# Side-chain replacements in a minibinder for a probable inosine/xanthosine triphosphatase

Target, from Bacillaceae: MKIAIGTKNPTKVNAVKAAFASHLPGEFRSINVPSHVSAQPLTDDETMTGAINRAKNALEAEEADIGVGLEGGLIKTEHGYFLCNWGALICKQMKPIVAGGARIIVPDEIGRDVFNGTELGDVMDQYVKKHNVRHHQGAIGIFTNGLVDRTEMFTQLSRLLVGQYLYQKKIKKQL

Starting binder, 70 residues: MKDNFDSDEEAFEYAYERLKEQGLPPEMAKYQEERLKEIQKAVKKARREGSKETGSEAVRKFFRADNPYL

Modelled complex:
């Protein structure tokens, strides 16, 4: 079985491999592919579309059996600005599998600047300097005081994808 | 972020320094440096071919995409 991952980002690649390897025997291939959405998605729908597009493009580019896409973004709600993450698993002859990852609130100053068009990396770099925060694994790591880092976040999301895949395969096999 | 630079070289010097300041884990730092090097090479090629795309624009796009915080 060939499993294509729609990014070469090592944190995301390692998370997908860690979640899948003990459940799906196969070869992992990583490839950077376009999301066809903003590089910095600002809604759940946009972020979800990005994940799906990466999964589809990876599947096609590697001629794989499974394509996987992960996409991060920010959302604005009545309760504040939230980090969001979406994953997708595409397999021929199955409906797309989609799962939402962790949601955490981010400081209003970050959300306002990002939604006013300032680049998230710049906003976060300045925030880290201003508050003298320690070395981090992403926004999730900073805002959870290191209790959850990017690796753990993407691994949990990837487990949701492979878990749903295994469940759907199990049910389909019984029919 | 500094939005405009006097030259492509200045833009990429800023980008490399900003990456160092992020203090990324070694594997992520290597990945991002390789991405930046590829973009720098592409900008140099595009300039030789008469493109108006600037190093400032390329650096902005680099940091916006695949940033280490998401």
């Amino acid at each position: 079985m060939k499993i294509a991952i729609g990014t070469k980002n090592p944190t995301k690649v390692n998370a997908v491999k860690a979640a899948f390897a003990s459940h799906l025997p196969g070869e992992f291939r990583s490839i950077n592919v376009p999301s066809h959405v903003s590089a910095q998605p600002l809604t759940d729908d946009e972020t979800m579309t990005g994940a799906i597009n990466r999964a589809k493009n990876a599947l096609e580019a590697e001629e794989a059996d499974i394509g996987v896409g992960l996409e991060g973004g920010l959302i604005k709600t009545e309760h504040g600005y939230f980090l969001c993450n979406w994953g997708a698993l595409i397999c021929k002859q199955m409906k797309p599998i989609v799962a939402g990852g962790a949601r955490i609130i981010v400081p209003d100053e970050i959300g306002r600047d990002v939604f006013n068009g300032t680049e998230l990396g710049d906003v976060m770099d300045q925030y880290v300097k201003k508050h003298n925060v320690r070395h981090h694994q992403g926004a999730i790591g900073i805002f959870t005081n290191g209790l959850v880092d990017r690796t753990e976040m993407f691994t949990q999301l990837s487990r949701l994808l492979v878990g749903q895949y295994l469940y759907q395969k199990k049910i389909k096999k019984q029919l | 972020m500094k939005d405009n630079f006097d030259s492509d070289e200045e833009a990429f010097e800023y980008a490399y320094e900003r990456l160092k300041e992020q203090g990324l884990p070694p594997e992520m730092a290597k990945y991002q440096e390789e991405r930046l090097k590829e973009i720098q090479k592409a900008v140099k090629k595009a300039r030789r071919e008469g493109s108006k795309e600037t190093g400032s624009e390329a650096v902005r796009k680099f940091f916006r995409a695949d940033n280490p915080y998401l």

The binder's first helix faces the target helix bearing D122 and D125, while its second lies against target K8, N9, P10 and N14. Its C-terminal loop runs past target R150 and A139 to the strand residues G72 and G73.

Nothing here is measured in a laboratory: every structure and every effect on binding is computed. Each variant is compared with the parent sequence, the best design up to that point.

## L24S and E27I

Binder L24, in a loop, grazes target H136. E27, in the second helix, rests on target P10 and hydrogen-bonds to N14. Given L24S and E27I, the variant is expected to bind far more weakly than the parent sequence. No reliable pose emerges. Isoleucine cannot make the side-chain hydrogen bond, a plausible cause, though either replacement could contribute.

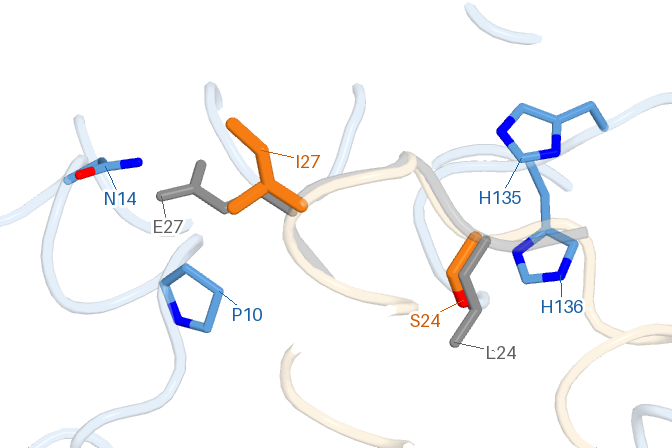
L24S and E27I overlaid on the parent's pose near target P10, N14, H135 and H136, with old side chains gray, new ones orange and target residues blue. The close-ups each come from a single predicted structure, whose polar contacts are dashed; only those that persist from model to model count as bonds in the text.

## P25T and Y31G

Binder P25 is a loop residue without a steady partner, whereas Y31, in the second helix, lies against target K8, N9 and P10. Adding P25T and Y31G should make binding much weaker. The complex has no dependable arrangement. Glycine removes the aromatic surface and tends to destabilize helices, but losing proline may also loosen the loop.

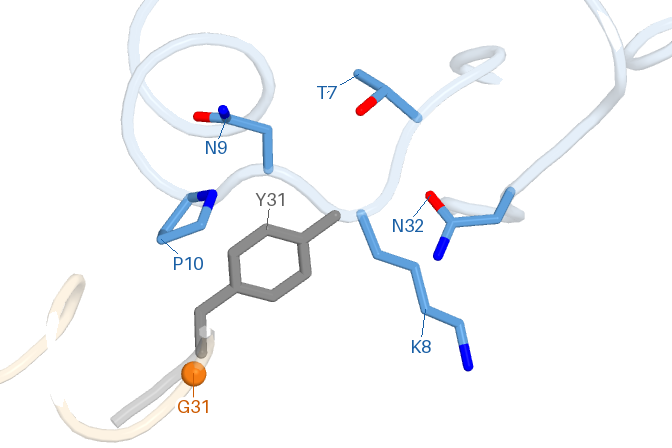
Y31G overlaid on the parent's pose beside target K8, N9, P10 and N32.

## E21V and Y69L

Binder E21, in the first helix, has no lasting target contact. Y69, in the terminal loop, touches target G121, M124, D125, G138 and I142, hydrogen-bonds to D125 and pairs backbones with A139. After E21V and Y69L, predicted affinity is about level with the parent's.

V21 remains unengaged. L69 gives up the D125 bond but keeps the backbone pairing and nestles against target L120, M124 and G138, suggesting that another bulky hydrophobic residue can serve here.

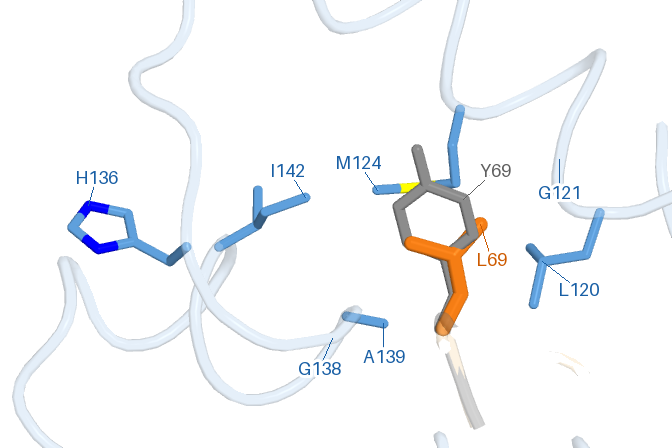
Y69L among target L120, M124, G138 and A139.

## E27V

This replacement alone alters the binder glutamate that meets target P10 and N14. Incorporating E27V is predicted to reduce affinity sharply, and the model finds no convincing pose. Valine is shorter, nonpolar and less suited to a helix, so the glutamate's reach and hydrogen bond probably matter.

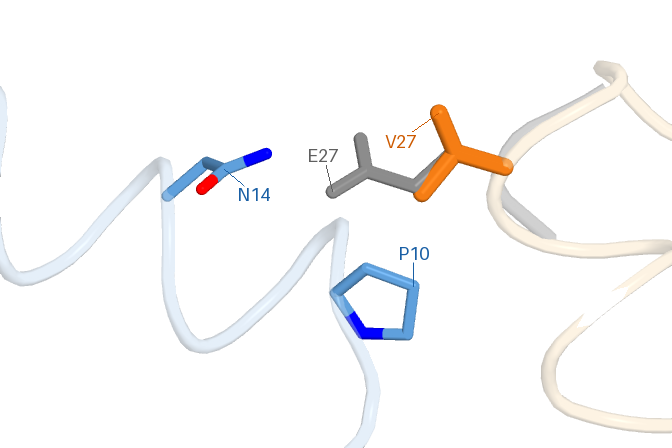
E27V overlaid on the parent's pose near target P10 and N14.

## L70Y

L70, the binder's last residue, sits against target G72, G73 and L120. For the binder in complex with the target, L70Y is computed to be strongly affinity-reducing. Its placement becomes uncertain. Glycines let a side chain approach the target backbone closely, and a space that fits leucine may not accommodate a long, rigid ring.

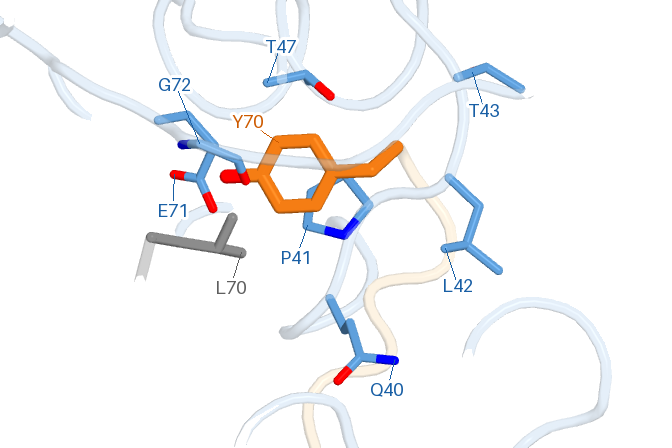
L70Y overlaid on the parent's pose near target Q40, P41, E71 and G72.

## L70E

Glutamate replaces the same binder leucine at target G72, G73 and L120. Given L70E, the variant is expected to fall short of the parent sequence in binding. Again no pose is trustworthy. The contact is largely nonpolar, and stripping water from a carboxylate there is likely costly.

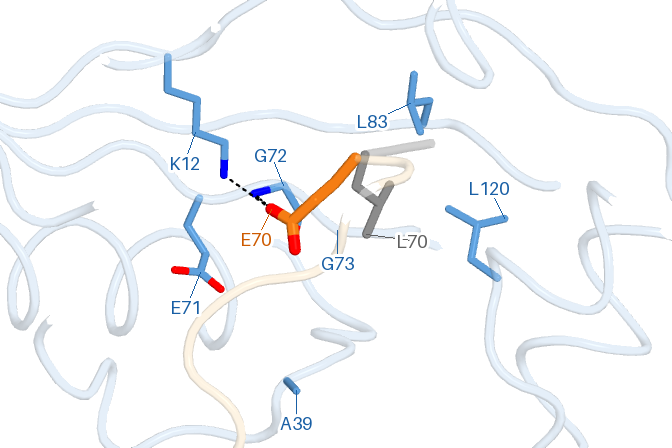
L70E with target K12, E71, G72, G73 and L120.

## G23L and E27K

The backbone of binder G23, in a loop, hydrogen-bonds to target H135, while E27 engages target P10 and N14. Adding G23L and E27K should weaken binding greatly. The binder finds no well-defined position. Lysine reverses the charge and cannot accept a hydrogen bond, which may suffice as an explanation, leaving the effect of G23L unknown.

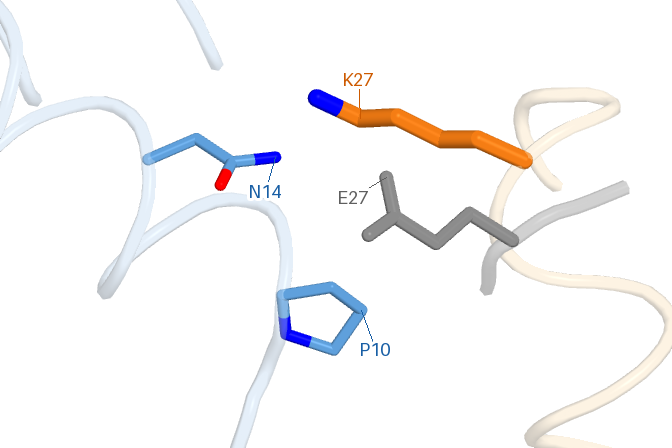
E27K overlaid on the parent's pose near target P10 and N14.

## R18Q and A65L

Binder R18, in the first helix, forms salt bridges with target E119 and D125. A65, in the terminal loop, brushes target A39. After R18Q and A65L, the model shows near parity in affinity with the parent.

Neither new residue holds a steady contact, and the pose shifts. Binder Q22 now hydrogen-bonds to the target's N32 backbone, L24 meets target I31, and P25 meets target A61. These contacts may compensate, so R18 cannot be assumed dispensable in the original pose.

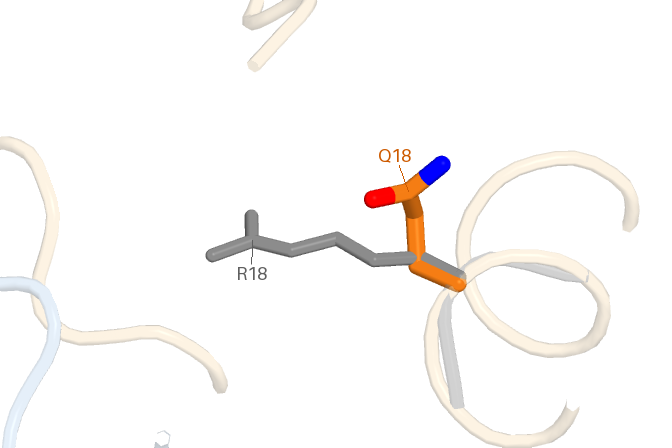
R18Q with the old binder overlaid on the new pose, and no target residue close enough to draw.

## E27I and Y31L

Binder E27 and Y31, a helical turn apart, together cover target K8, N9, P10 and N14. Incorporating E27I and Y31L is expected to lower affinity severely. No credible pose remains. Losing the glutamate could account for this, so whether leucine can stand in for tyrosine stays open.

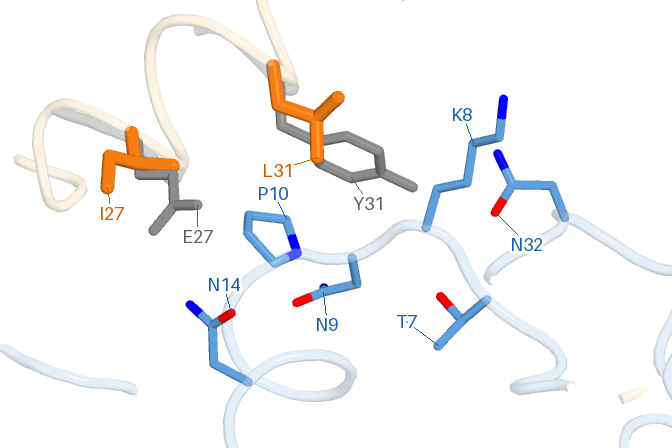
Y31L and E27I overlaid on the parent's pose near target K8, N9, P10 and N14.

## Q22R

Binder Q22, in the first helix, leans on target D125 and hydrogen-bonds to it. In the modelled complex, Q22R is a strongly affinity-enhancing change, and this variant becomes the parent sequence.

R22 keeps the packing and forms a salt bridge with D125, while binder R18 gains one with target D122. Pairing positive side chains with this acidic helix face probably contributes to the gain.

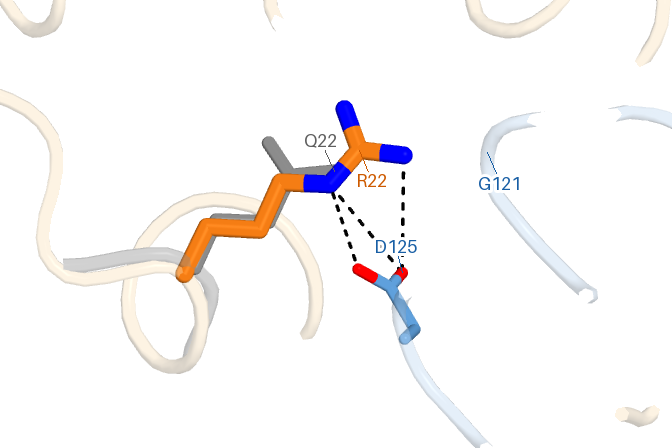
Q22R beside target G121 and D125.

## M28E and A65Q

Binder M28, in the second helix, rests on target N9 and P10, and A65 only skims target A39. Given M28E and A65Q, the variant is expected to surpass the parent sequence in binding. Both replacements are carried forward.

E28 hydrogen-bonds to target N9 and T11 and forms a salt bridge with R150, whereas Q65 still just skims A39. Binder Y31 gains a hydrogen bond to target N32 and Y69 reaches target H136, while binder N67 loses its bond to target E119. A carboxylate suits the donors and positive charge around position 28, making M28E the likelier cause, although it is not tested alone.

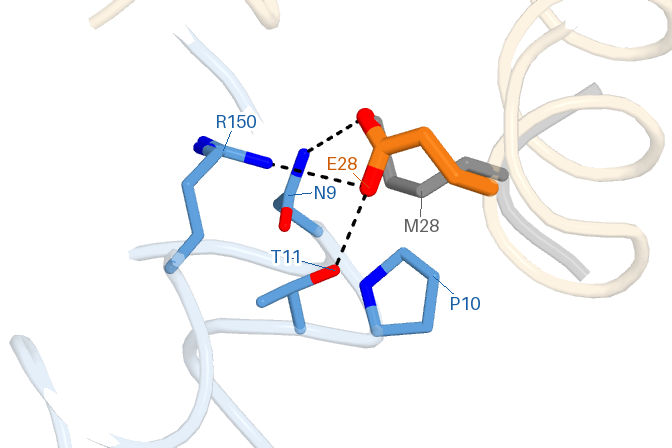
M28E with target N9, P10, T11 and R150.

## R22L and L70I

Binder R22 packs and pairs charges with target D125, and its backbone bonds to target H136. L70 adjoins target G72, G73 and L120. Adding R22L and L70I should leave binding about the same.

L22 makes only glancing contacts, while I70 keeps leucine's partners and adds target L83. Binder R18 gains a hydrogen bond to the target's G121 backbone, and N67 regains its bond to target E119. These gains may offset the lost salt bridge, or that bridge may matter less than Q22R suggests.

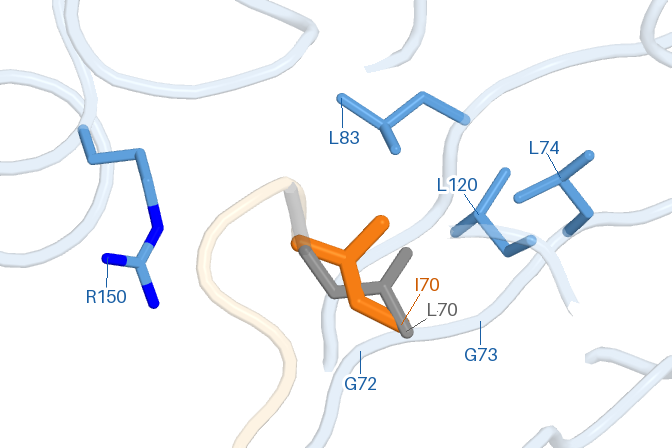
L70I against target G72, G73, L83 and L120.

## G23D

In the current parent, binder G23 has no persistent target contact. After G23D, computed affinity is essentially unchanged. D23 touches target H135, while the contacts of binder Y31 with target N32 and of Y69 with target H136 disappear. These small changes may balance.

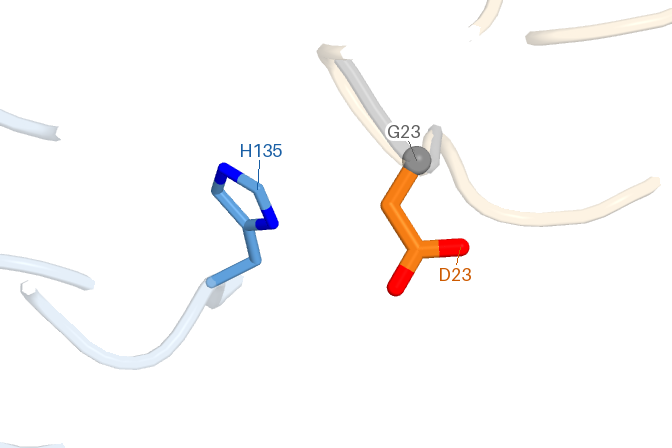
G23D beside target H135.

## K61N

Binder K61, in the third helix, lacks a steady target partner. Incorporating K61N is not predicted to alter affinity appreciably. N61 is equally unengaged, which probably explains the tolerance, although binder R22, P25 and Y69 rearrange their contacts along target H135 to Q137.

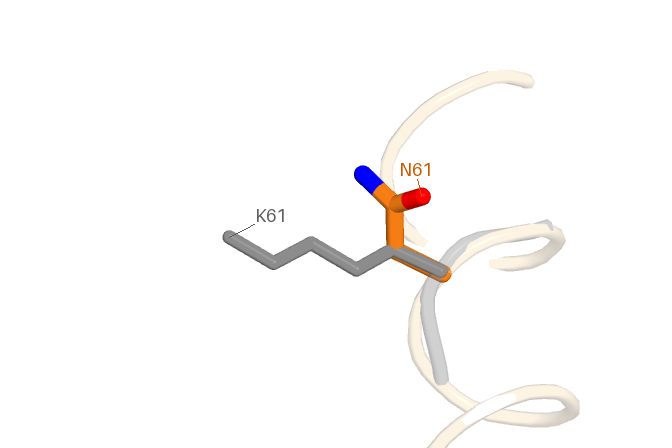
K61N, with no target residue close enough to draw.

## A46R

Binder A46, in the second helix, makes no sustained contact with the target. In the modelled complex, A46R is roughly affinity-neutral. The arginine finds no partner either, so its added charge apparently contributes little.

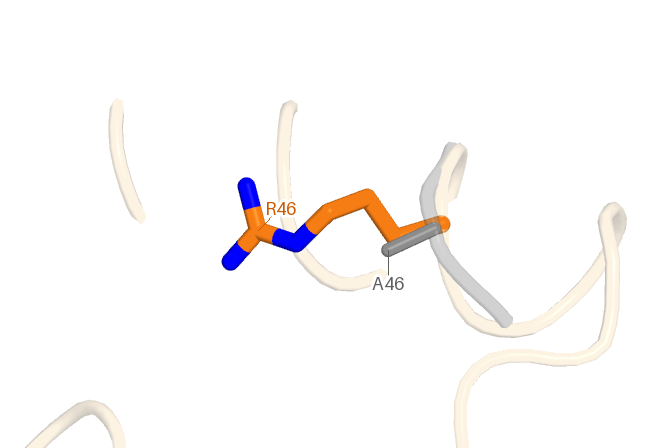
A46R, with no target residue within drawing range.

## E21K

In this parent, binder E21 forms a salt bridge with target K129. Given E21K, the variant is expected to bind about as well as the parent sequence. The bridge disappears, but binder R18 gains one with target E119. The K129 pairing seems peripheral, or readily compensated.

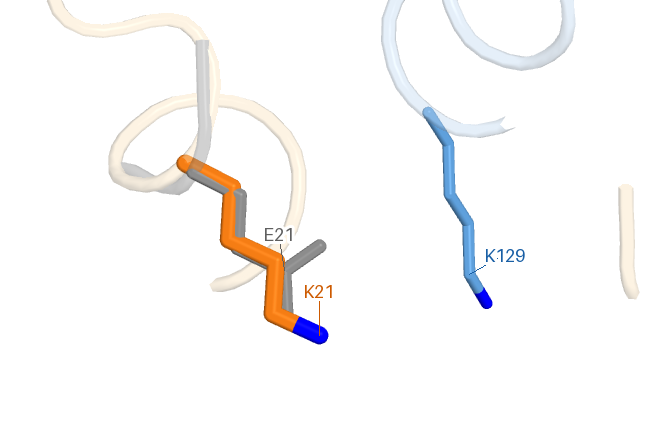
E21K near target K129.

## What the predictions favor

The best design carries Q22R, M28E and A65Q. It has a confidently modelled interface and is predicted to bind far better than the starting binder.

Final sequence: MKDNFDSDEEAFEYAYERLKERGLPPEEAKYQEERLKEIQKAVKKARREGSKETGSEAVRKFFRQDNPYL

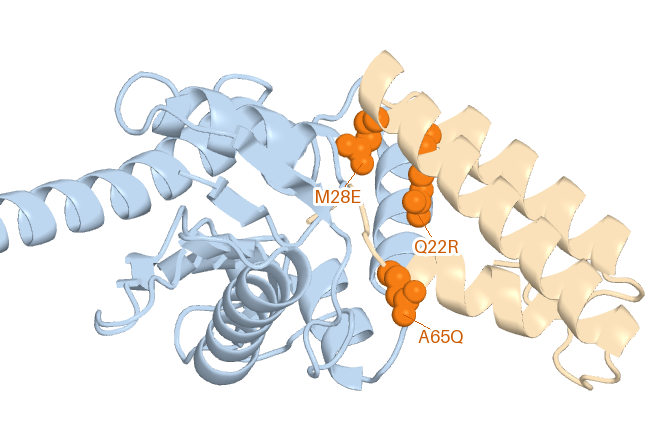
The final complex, with the target pale blue, the binder pale orange and side chains that differ from the start as orange spheres.

The predictions favor matching charge to each patch. Binder arginines at 18 and 22 suit target D122 and D125, although variants with paired replacements can do without either. Glutamate at 28 suits target N9, T11 and R150. Glutamate at 27 serves target P10 and N14, and every variant replacing it is predicted to bind far more weakly. Tyrosine at 31 is worth keeping against target K8 to P10, though it is never replaced alone.

At the binder's tail, the models favor a bulky hydrophobic residue at 69, with its backbone paired to target A139, and leucine or perhaps isoleucine at 70, against target G72, G73 and L120. Binder positions 21, 23, 46 and 61 tolerate their single replacements without predicted gain. The choices to avoid are tyrosine or glutamate at 70 and a branched nonpolar or positive side chain at 27.